The binder covers a patch of helix and adjoining loops on a cysteine-rich VLP domain-containing protein from Clostridium, where acidic side chains lie beside exposed hydrophobic ones. All structures and binding effects described here are predicted by computation, not measured in a laboratory.

Target sequence: MENRFCKKCLMNEVMGQAEYKHMQDYISNIDSFIKTEEKDYKERLGICMDCDNLINGMCKLCGCYVEMRAAVKKNYCPNIERKWDKIS

Starting antibody Fv: VH: QVQLQQSGPRLVRPSQTLSLTCAISGDSITNTNAQYSWIRQSPSRGLEWLGRTFYLSSWLNYYAVSVKSRITVNPDTSRNQFTLQLNSVTPEDTALYYCARKENGGTPGTRKYYWGQGTLVTVSS VL: QSALTQPASVSGSPGQSITISCTGTSSDVGRGDSVSWYQQHPDKAPKVLLYDVSFRPSGVSSRFSGSKSGNTASLTISGLQAEDQADYHCSSTAPGITTVFGGGTKLTVL

Structure prediction before any mutation:
Amino acid sequence: MENRFCKKCLMNEVMGQAEYKHMQDYISNIDSFIKTEEKDYKERLGICMDCDNLINGMCKLCGCYVEMRAAVKKNYCPNIERKWDKIS
Amino acid sequence: QVQLQQSGPRLVRPSQTLSLTCAISGDSITNTNAQYSWIRQSPSRGLEWLGRTFYLSSWLNYYAVSVKSRITVNPDTSRNQFTLQLNSVTPEDTALYYCARKENGGTPGTRKYYWGQGTLVTVSS
Amino acid sequence: QSALTQPASVSGSPGQSITISCTGTSSDVGRGDSVSWYQQHPDKAPKVLLYDVSFRPSGVSSRFSGSKSGNTASLTISGLQAEDQADYHCSSTAPGITTVFGGGTKLTVL
């Protein structure tokens, strides 16, 4: 079982506003085999949009930017309710 | 304090494009903790959500199925506003149009919801 | 199909409790906890009473409470007052990250 969650990597902890524009470049380079398809990606982000744990684009439960975590098919919402689940 | 001010024409002819603007004061529309919606109300259809948009590192739009083929919501960051465009209107698009702002995330109970004043748009010859 | 069902009207006397229902499907009301309730007085924009089923924003009276069971959400107004006479609407998130509204309920205070 591979778990591709967005860790509190160095980028997350030091990421400023200027580095936020680089996030789209990073996501665009994710291996297409593991990358979430556009429809599912929008759905995941839409669910996060209404979540109480979303703070400045970051989920406070896992410390990852939701755009990063949602971009990998096998990731899932870290909430105990699992508001969105992994995709095979 | 956040305020939403709507503007746009009150009369539009059938087959034309309805264009309404919602200007935001008191916060930036690129604030990643807010989302914006267009909602309309008519006696025959009640309240009807048309679409929403929000910003993370890019803009995301979601539209109601009933208008998906005709609707566009365009952010204008330099003017801190959103424009609703609804193409090919008919008299059934006559309604009171609202824009609304919903705060995302944060401490429960502290989130605020703001509605514009409403714009009555009549579609007729 | 995605419209939520509310009673067209309800009535009550001052001091009573009333409940307004909002019934959807497993794809909207039943899917998660995204039901909101709005109060609308004549010629005014709607005002949010509750969000996420039961959460009350600051400034909303504790007389308003909400619950959900299965595909039906409920708004309860206790200690009914004359100023509660208004239209009440519900909404829910629906497939495709969309929102659907109920048809609205006119509350009359007798």

Numbering runs sequentially along each chain. Binder residues are marked VH or VL, and unmarked residues belong to the target. The starting design is the first running best.

## Trial 1: VH 106 and 111

Changing VH G to E at position 106 and R to Y at position 111 leaves predicted binding about the same. VH 106 loses its backbone hydrogen bond to target D52, and VH 111 trades a salt bridge with D52 for a hydrogen bond. A new salt bridge from VH R52 to target D50 may compensate. Neither mutation is kept.

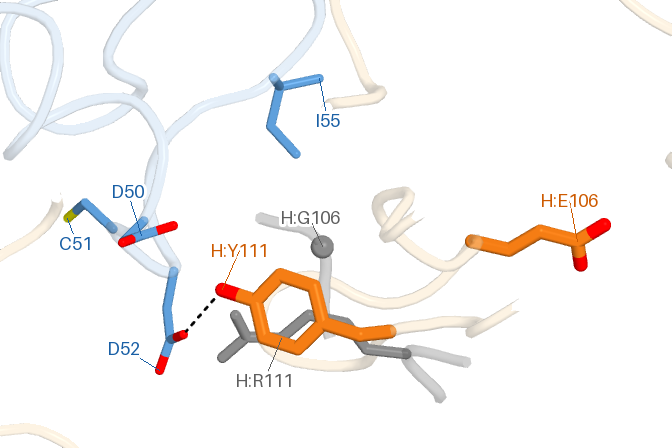
VH G106E and R111Y with target D50, C51, D52 and I55, showing old side chains in gray, new ones in orange and target residues in blue. Here and below, any dashes link polar atoms that lie close in one sampled model; a bond that most other predictions lack is treated as absent in the text.

## Trial 2: VH 56 and 106

With VH L to Y at position 56 and G to W at position 106, the design underperforms badly in silico. VH L56 originally rests against target L45 and E67, while VH G106 bonds to the D52 backbone. The aromatic rings may be too bulky, but the variant cannot be placed reliably enough to tell.

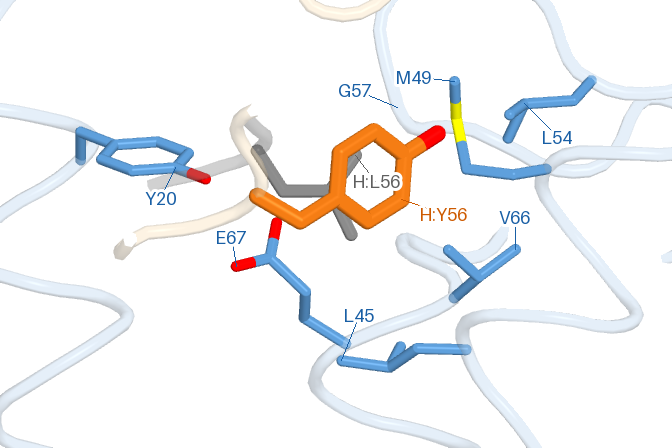
VH L56Y among target L45, M49, V66 and E67.

## Trial 3: VH 35 and 111

Mutating VH Q to L at position 35 and R to N at position 111 is predicted to weaken binding. Leucine still touches target M49 but cannot hydrogen-bond to D50, and the short, neutral asparagine loses the salt bridge to D52. Both acids lose a partner, which probably explains the decline.

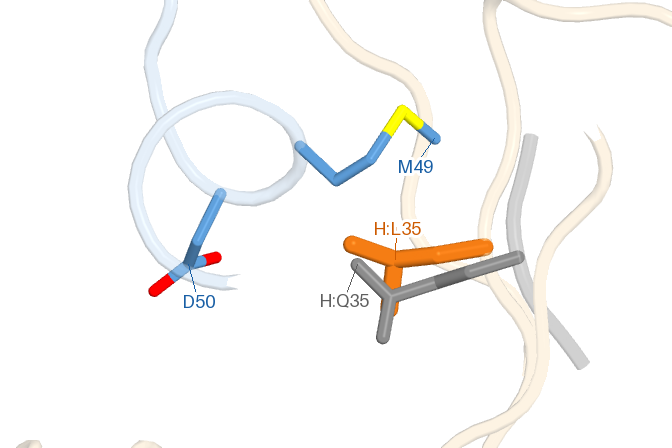
VH Q35L beside target M49 and D50.

## Trial 4: VH 56 and 61

VH L to V at position 56 and N to Y at position 61 make the modelled interaction much weaker. In the running best, the leucine meets target L45 and E67, and the VH N61 backbone bonds to K42. No dependable arrangement emerges for the variant, so contacts cannot explain the loss.

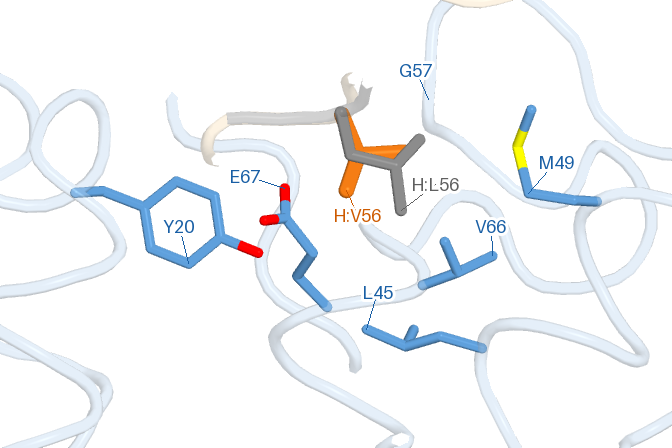
VH L56V near target L45, M49 and E67.

## Trial 5: VH 32, 54 and 57

After VH T to L at position 32, F to P at position 54 and S to K at position 57, predicted binding is far weaker. VH 32 and 54 still touch target N56 and M49, respectively. Lysine stays against Y20 but drops the serine's hydrogen bonds to Q24 and E67. That loss may matter, and proline could also strain CDR-H2.

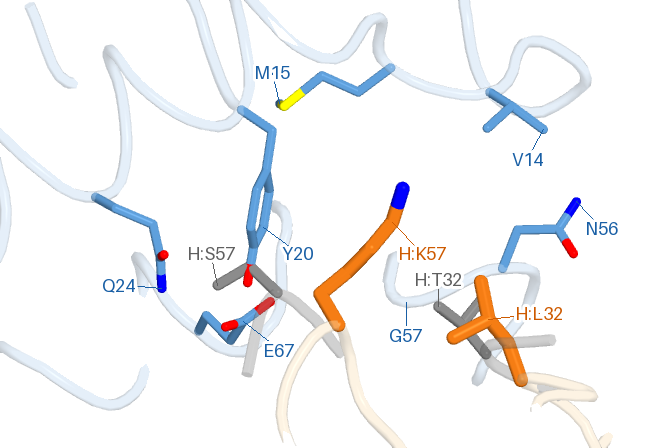
VH S57K and T32L with target Y20, Q24, N56 and E67.

## Trial 6: VH 52 and 111

Pairing VH R to V at position 52 with R to Y at position 111 is predicted to weaken binding sharply. The former arginine lies against target M49 and the latter pairs with D52; where their replacements sit is uncertain. Since trial 1 tolerates VH Y111, suspicion falls on the valine or on removing both positive charges together.

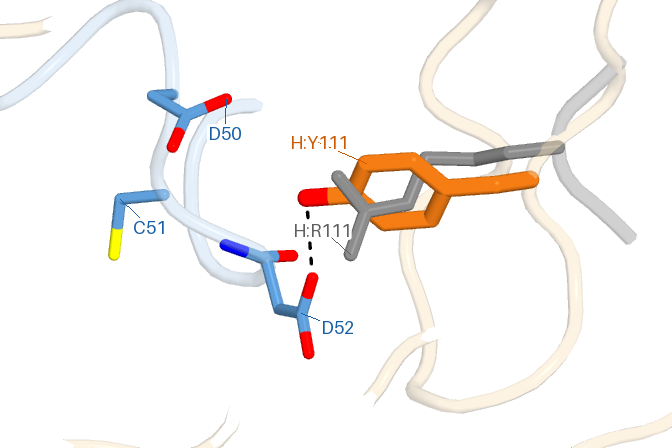
VH R111Y next to target D50, C51 and D52.

## Trial 7: VH 35 and 105

With VH Q to K at position 35 and G to K at position 105, the design outperforms the running best in silico. VH K35 stays against target M49, bonds to its backbone and forms a salt bridge with D50. VH K105, like the glycine, only grazes the target, but neighbouring VH N104 gains hydrogen bonds to the C51 and L54 backbones. Added positive charge plausibly suits this acidic patch, though neither lysine is tested alone. Both are carried forward.

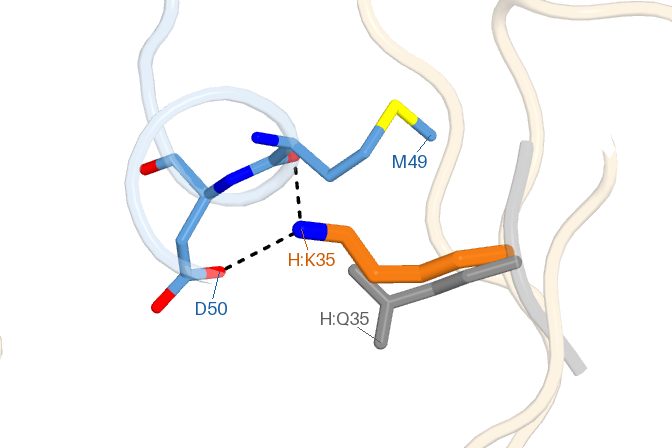
VH Q35K with target M49 and D50.

## Trial 8: VH 106 and 111

VH G to R at position 106 and R to V at position 111 leave predicted binding much weaker. The new arginine leans on target I55, replacing a backbone hydrogen bond to K60. Valine holds neither the D50 backbone nor D52, and the salt bridge from VH K102 to D50 also goes. An arginine elsewhere in CDR-H3 apparently cannot stand in for VH R111.

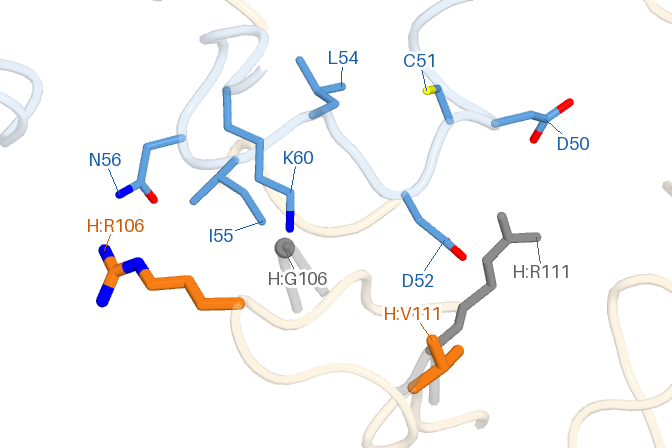
VH G106R and R111V with target D50, D52, I55 and K60.

## Trial 9: VH 61 and 109

Given VH N to D at position 61 and G to A at position 109, the design underperforms in silico. Aspartate keeps the backbone bond to target K42 and adds a salt bridge there. However, VH 109 loses its backbone bond to D52, and VH K102 parts from D50. CDR-H3 may need glycine's flexibility here.

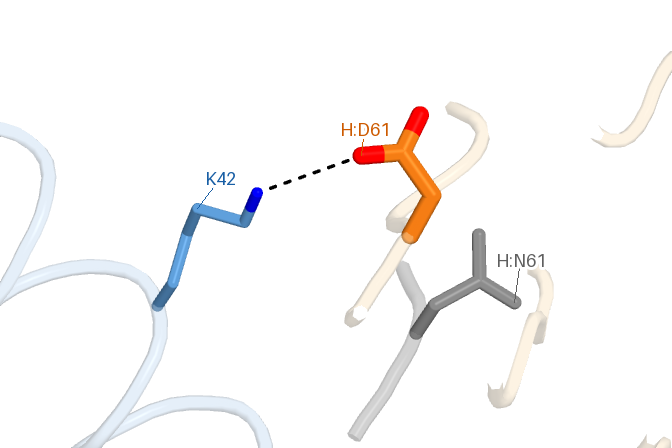
VH N61D beside target K42.

## Trial 10: VH 105 and VL 33

When VH changes from K to R at position 105 and VL from D to N at position 33, the modelled interaction gets weaker. VH 105 remains peripheral, and asparagine removes a negative charge close to target E81. That relief should help, but the binder shifts, losing bonds from VH to M49, D50 and C51, which may outweigh it.

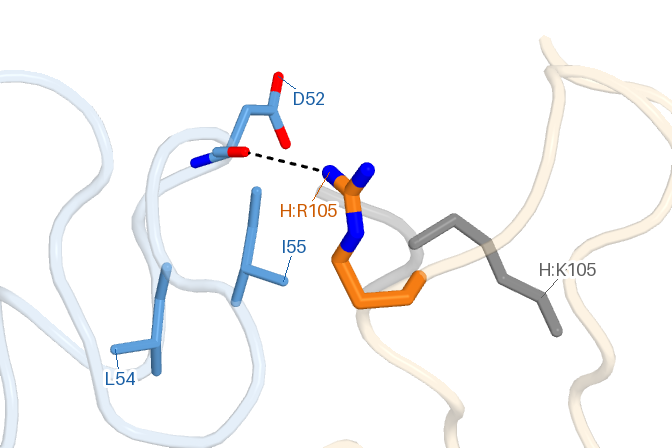
VH K105R near target D52, L54 and I55.

## Trial 11: VH 33 and 57

VH N to E at position 33 and S to T at position 57 are predicted to weaken binding greatly. Threonine preserves hydrogen bonding to target E67, bonds to Q24 and touches Y20 and M23. Glutamate forfeits the asparagine's hydrogen bonds to N56, making it the likelier cause. CDR-H3 also loses contacts with L54 and D52.

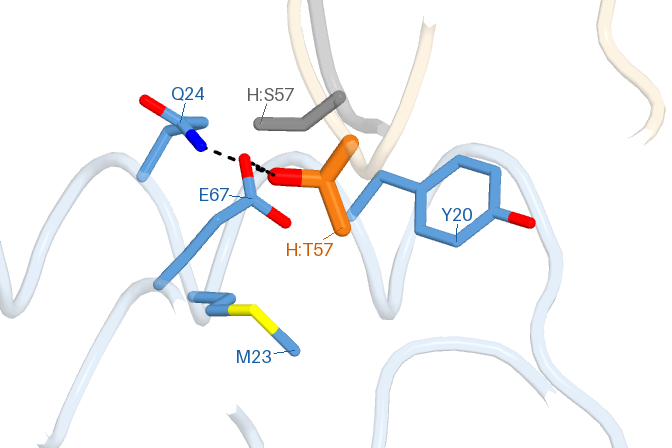
VH S57T among target Y20, M23, Q24 and E67.

## Trial 12: VH 57 and 104

With VH S to R at position 57 and N to Q at position 104, predicted binding is far weaker. Arginine forms a salt bridge with target E67 in place of serine's hydrogen bonds and reaches the N56 backbone, where VH N33 loses its bond. Glutamine leaves the C51 and L54 backbones for M49 and D50. The longer side chains seem to gain contacts at the expense of existing ones.

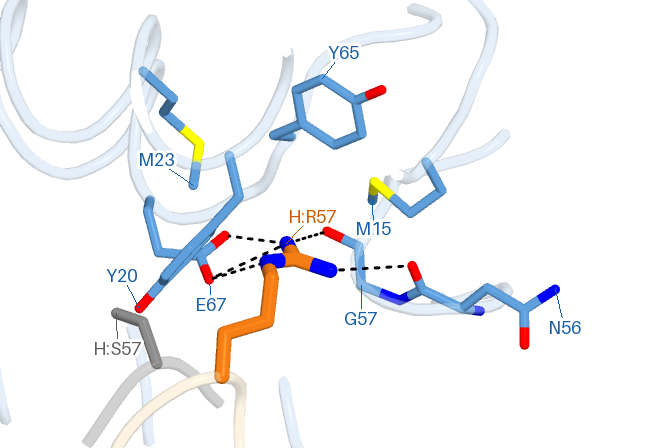
VH S57R with target Y20, N56, G57 and E67.

## Trial 13: VH 108 and 111

The variant with VH P to K at position 108 and R to T at position 111 underperforms in silico. Lysine gives up proline's contact with target D52. Threonine merely brushes D52, without the arginine's salt bridge or its bond to the D50 backbone. New VL contacts with I47 and D50 appear insufficient to compensate.

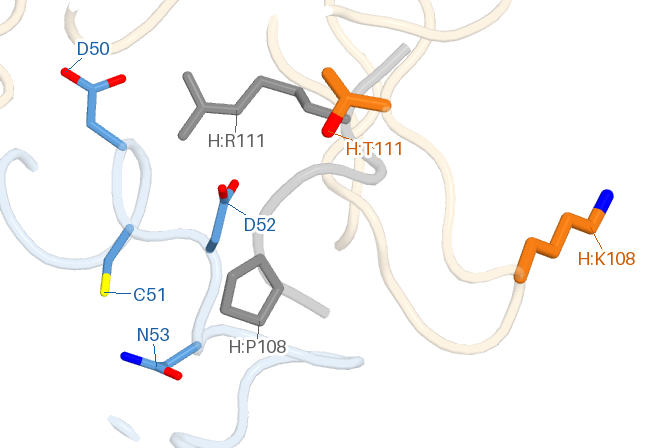
VH P108K and R111T with target D50, C51, D52 and N53.

## Trial 14: VL 34 and 97

VL S to F at position 34 and I to A at position 97 are predicted to strengthen binding. Where serine has no lasting contact, phenylalanine lies against target I47 and K83. Alanine releases I47 but still meets E43 and G46, and the VL G96 backbone gains a bond to E43. The ring may cover hydrophobic surface while the smaller side chain lets CDR-L3 settle. Both mutations join the running best.

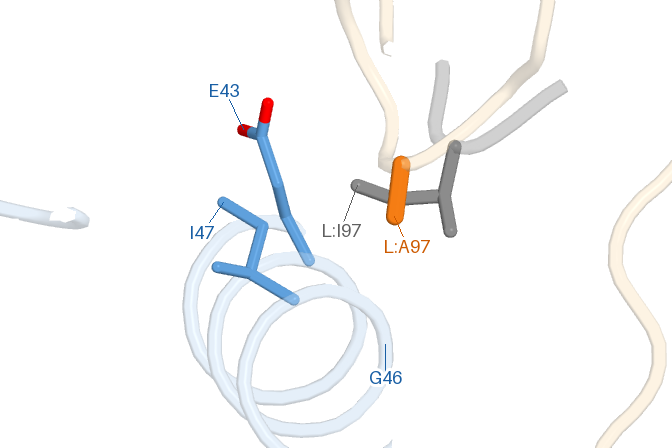
VL I97A beside target E43, G46 and I47.

## Trial 15: VH 35 and 60, VL 55

With VH K to Q at position 35, VH L to F at position 60 and VL F to T at position 55, the modelled interaction gets stronger. The restored glutamine keeps the contacts with target M49 and hydrogen-bonds to D50, which lysine no longer engages in the running best. VH F60 rests on L45 as leucine does, and VL T55 only skims D52. Meanwhile VH R52 gains a salt bridge with D50 and a bond to the G46 backbone, a possible source of the gain. No single mutation can be credited, and all three are kept.

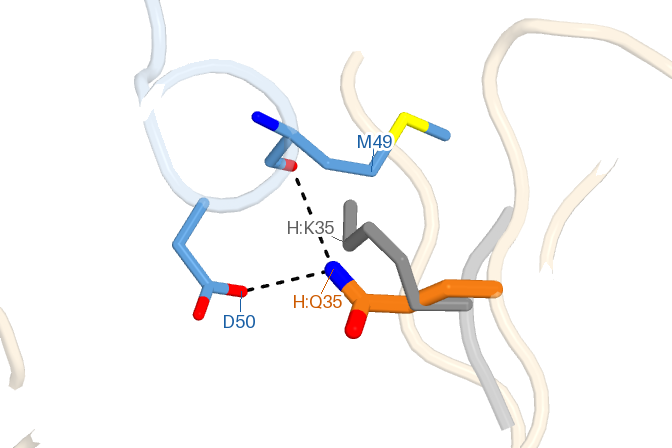
VH K35Q with target M49 and D50.

## Trial 16: VH 32 and 56, VL 52

Combining VH T to L at position 32, VH L to R at position 56 and VL D to R at position 52 makes predicted binding weaker. VH L32 reaches target V14, and VH R56 turns simple contact with E67 into a salt bridge. VL R52 pairs with target D52, relieving a repulsion but giving up a salt bridge to K83. VH S57 loses its hydrogen bonds to E67 and VH T107 its backbone bond to D52, perhaps costing more than the new charge pairs return.

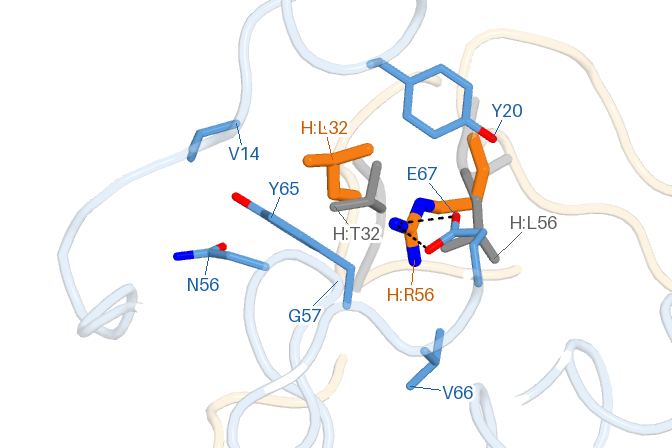
VH L56R and T32L with target V14, Y20, G57 and E67.

## The overall best

The design from trial 15 is the overall best and far outperforms the start in silico, with a confidently modelled interface. It differs from the start by VH F60 and K105 and VL F34, T55 and A97.

Final sequence: VH: QVQLQQSGPRLVRPSQTLSLTCAISGDSITNTNAQYSWIRQSPSRGLEWLGRTFYLSSWFNYYAVSVKSRITVNPDTSRNQFTLQLNSVTPEDTALYYCARKENKGTPGTRKYYWGQGTLVTVSS VL: QSALTQPASVSGSPGQSITISCTGTSSDVGRGDFVSWYQQHPDKAPKVLLYDVSTRPSGVSSRFSGSKSGNTASLTISGLQAEDQADYHCSSTAPGATTVFGGGTKLTVL

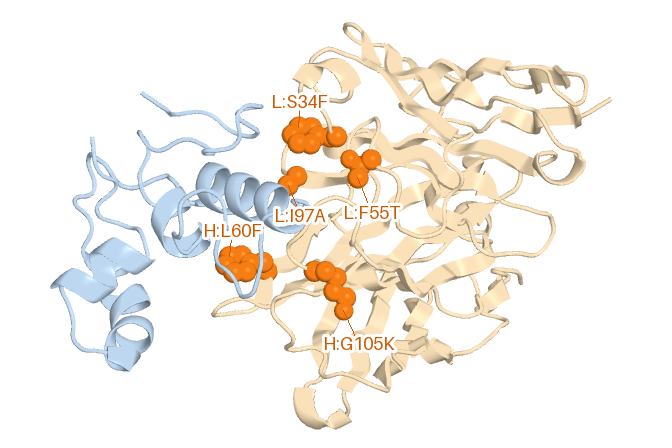
The whole final complex, with the target pale blue, the binder pale orange and side chains that differ from the start as orange spheres.

## What this target wants

The predictions favor positive charges and hydrogen-bond donors around target D50 and D52: VH R52, K102 and R111, with glutamine or lysine at VH 35. They also favor retaining VH G106, P108 and G109, where CDR-H3 meets D52 and K60. Compact polar side chains suit VH 33, facing N56, and VH 57, facing Q24 and E67. Along the target helix, aromatic VH F54, F60 and Y62 and VL F34 cover L45, G46, I47 and M49, alongside a small VL A97.

Because mutations come in groups, these preferences are inferences. The predictions argue against short side chains at VH 111, long basic ones at VH 57, replacing VH L56, and adding salt bridges at the cost of established hydrogen bonds.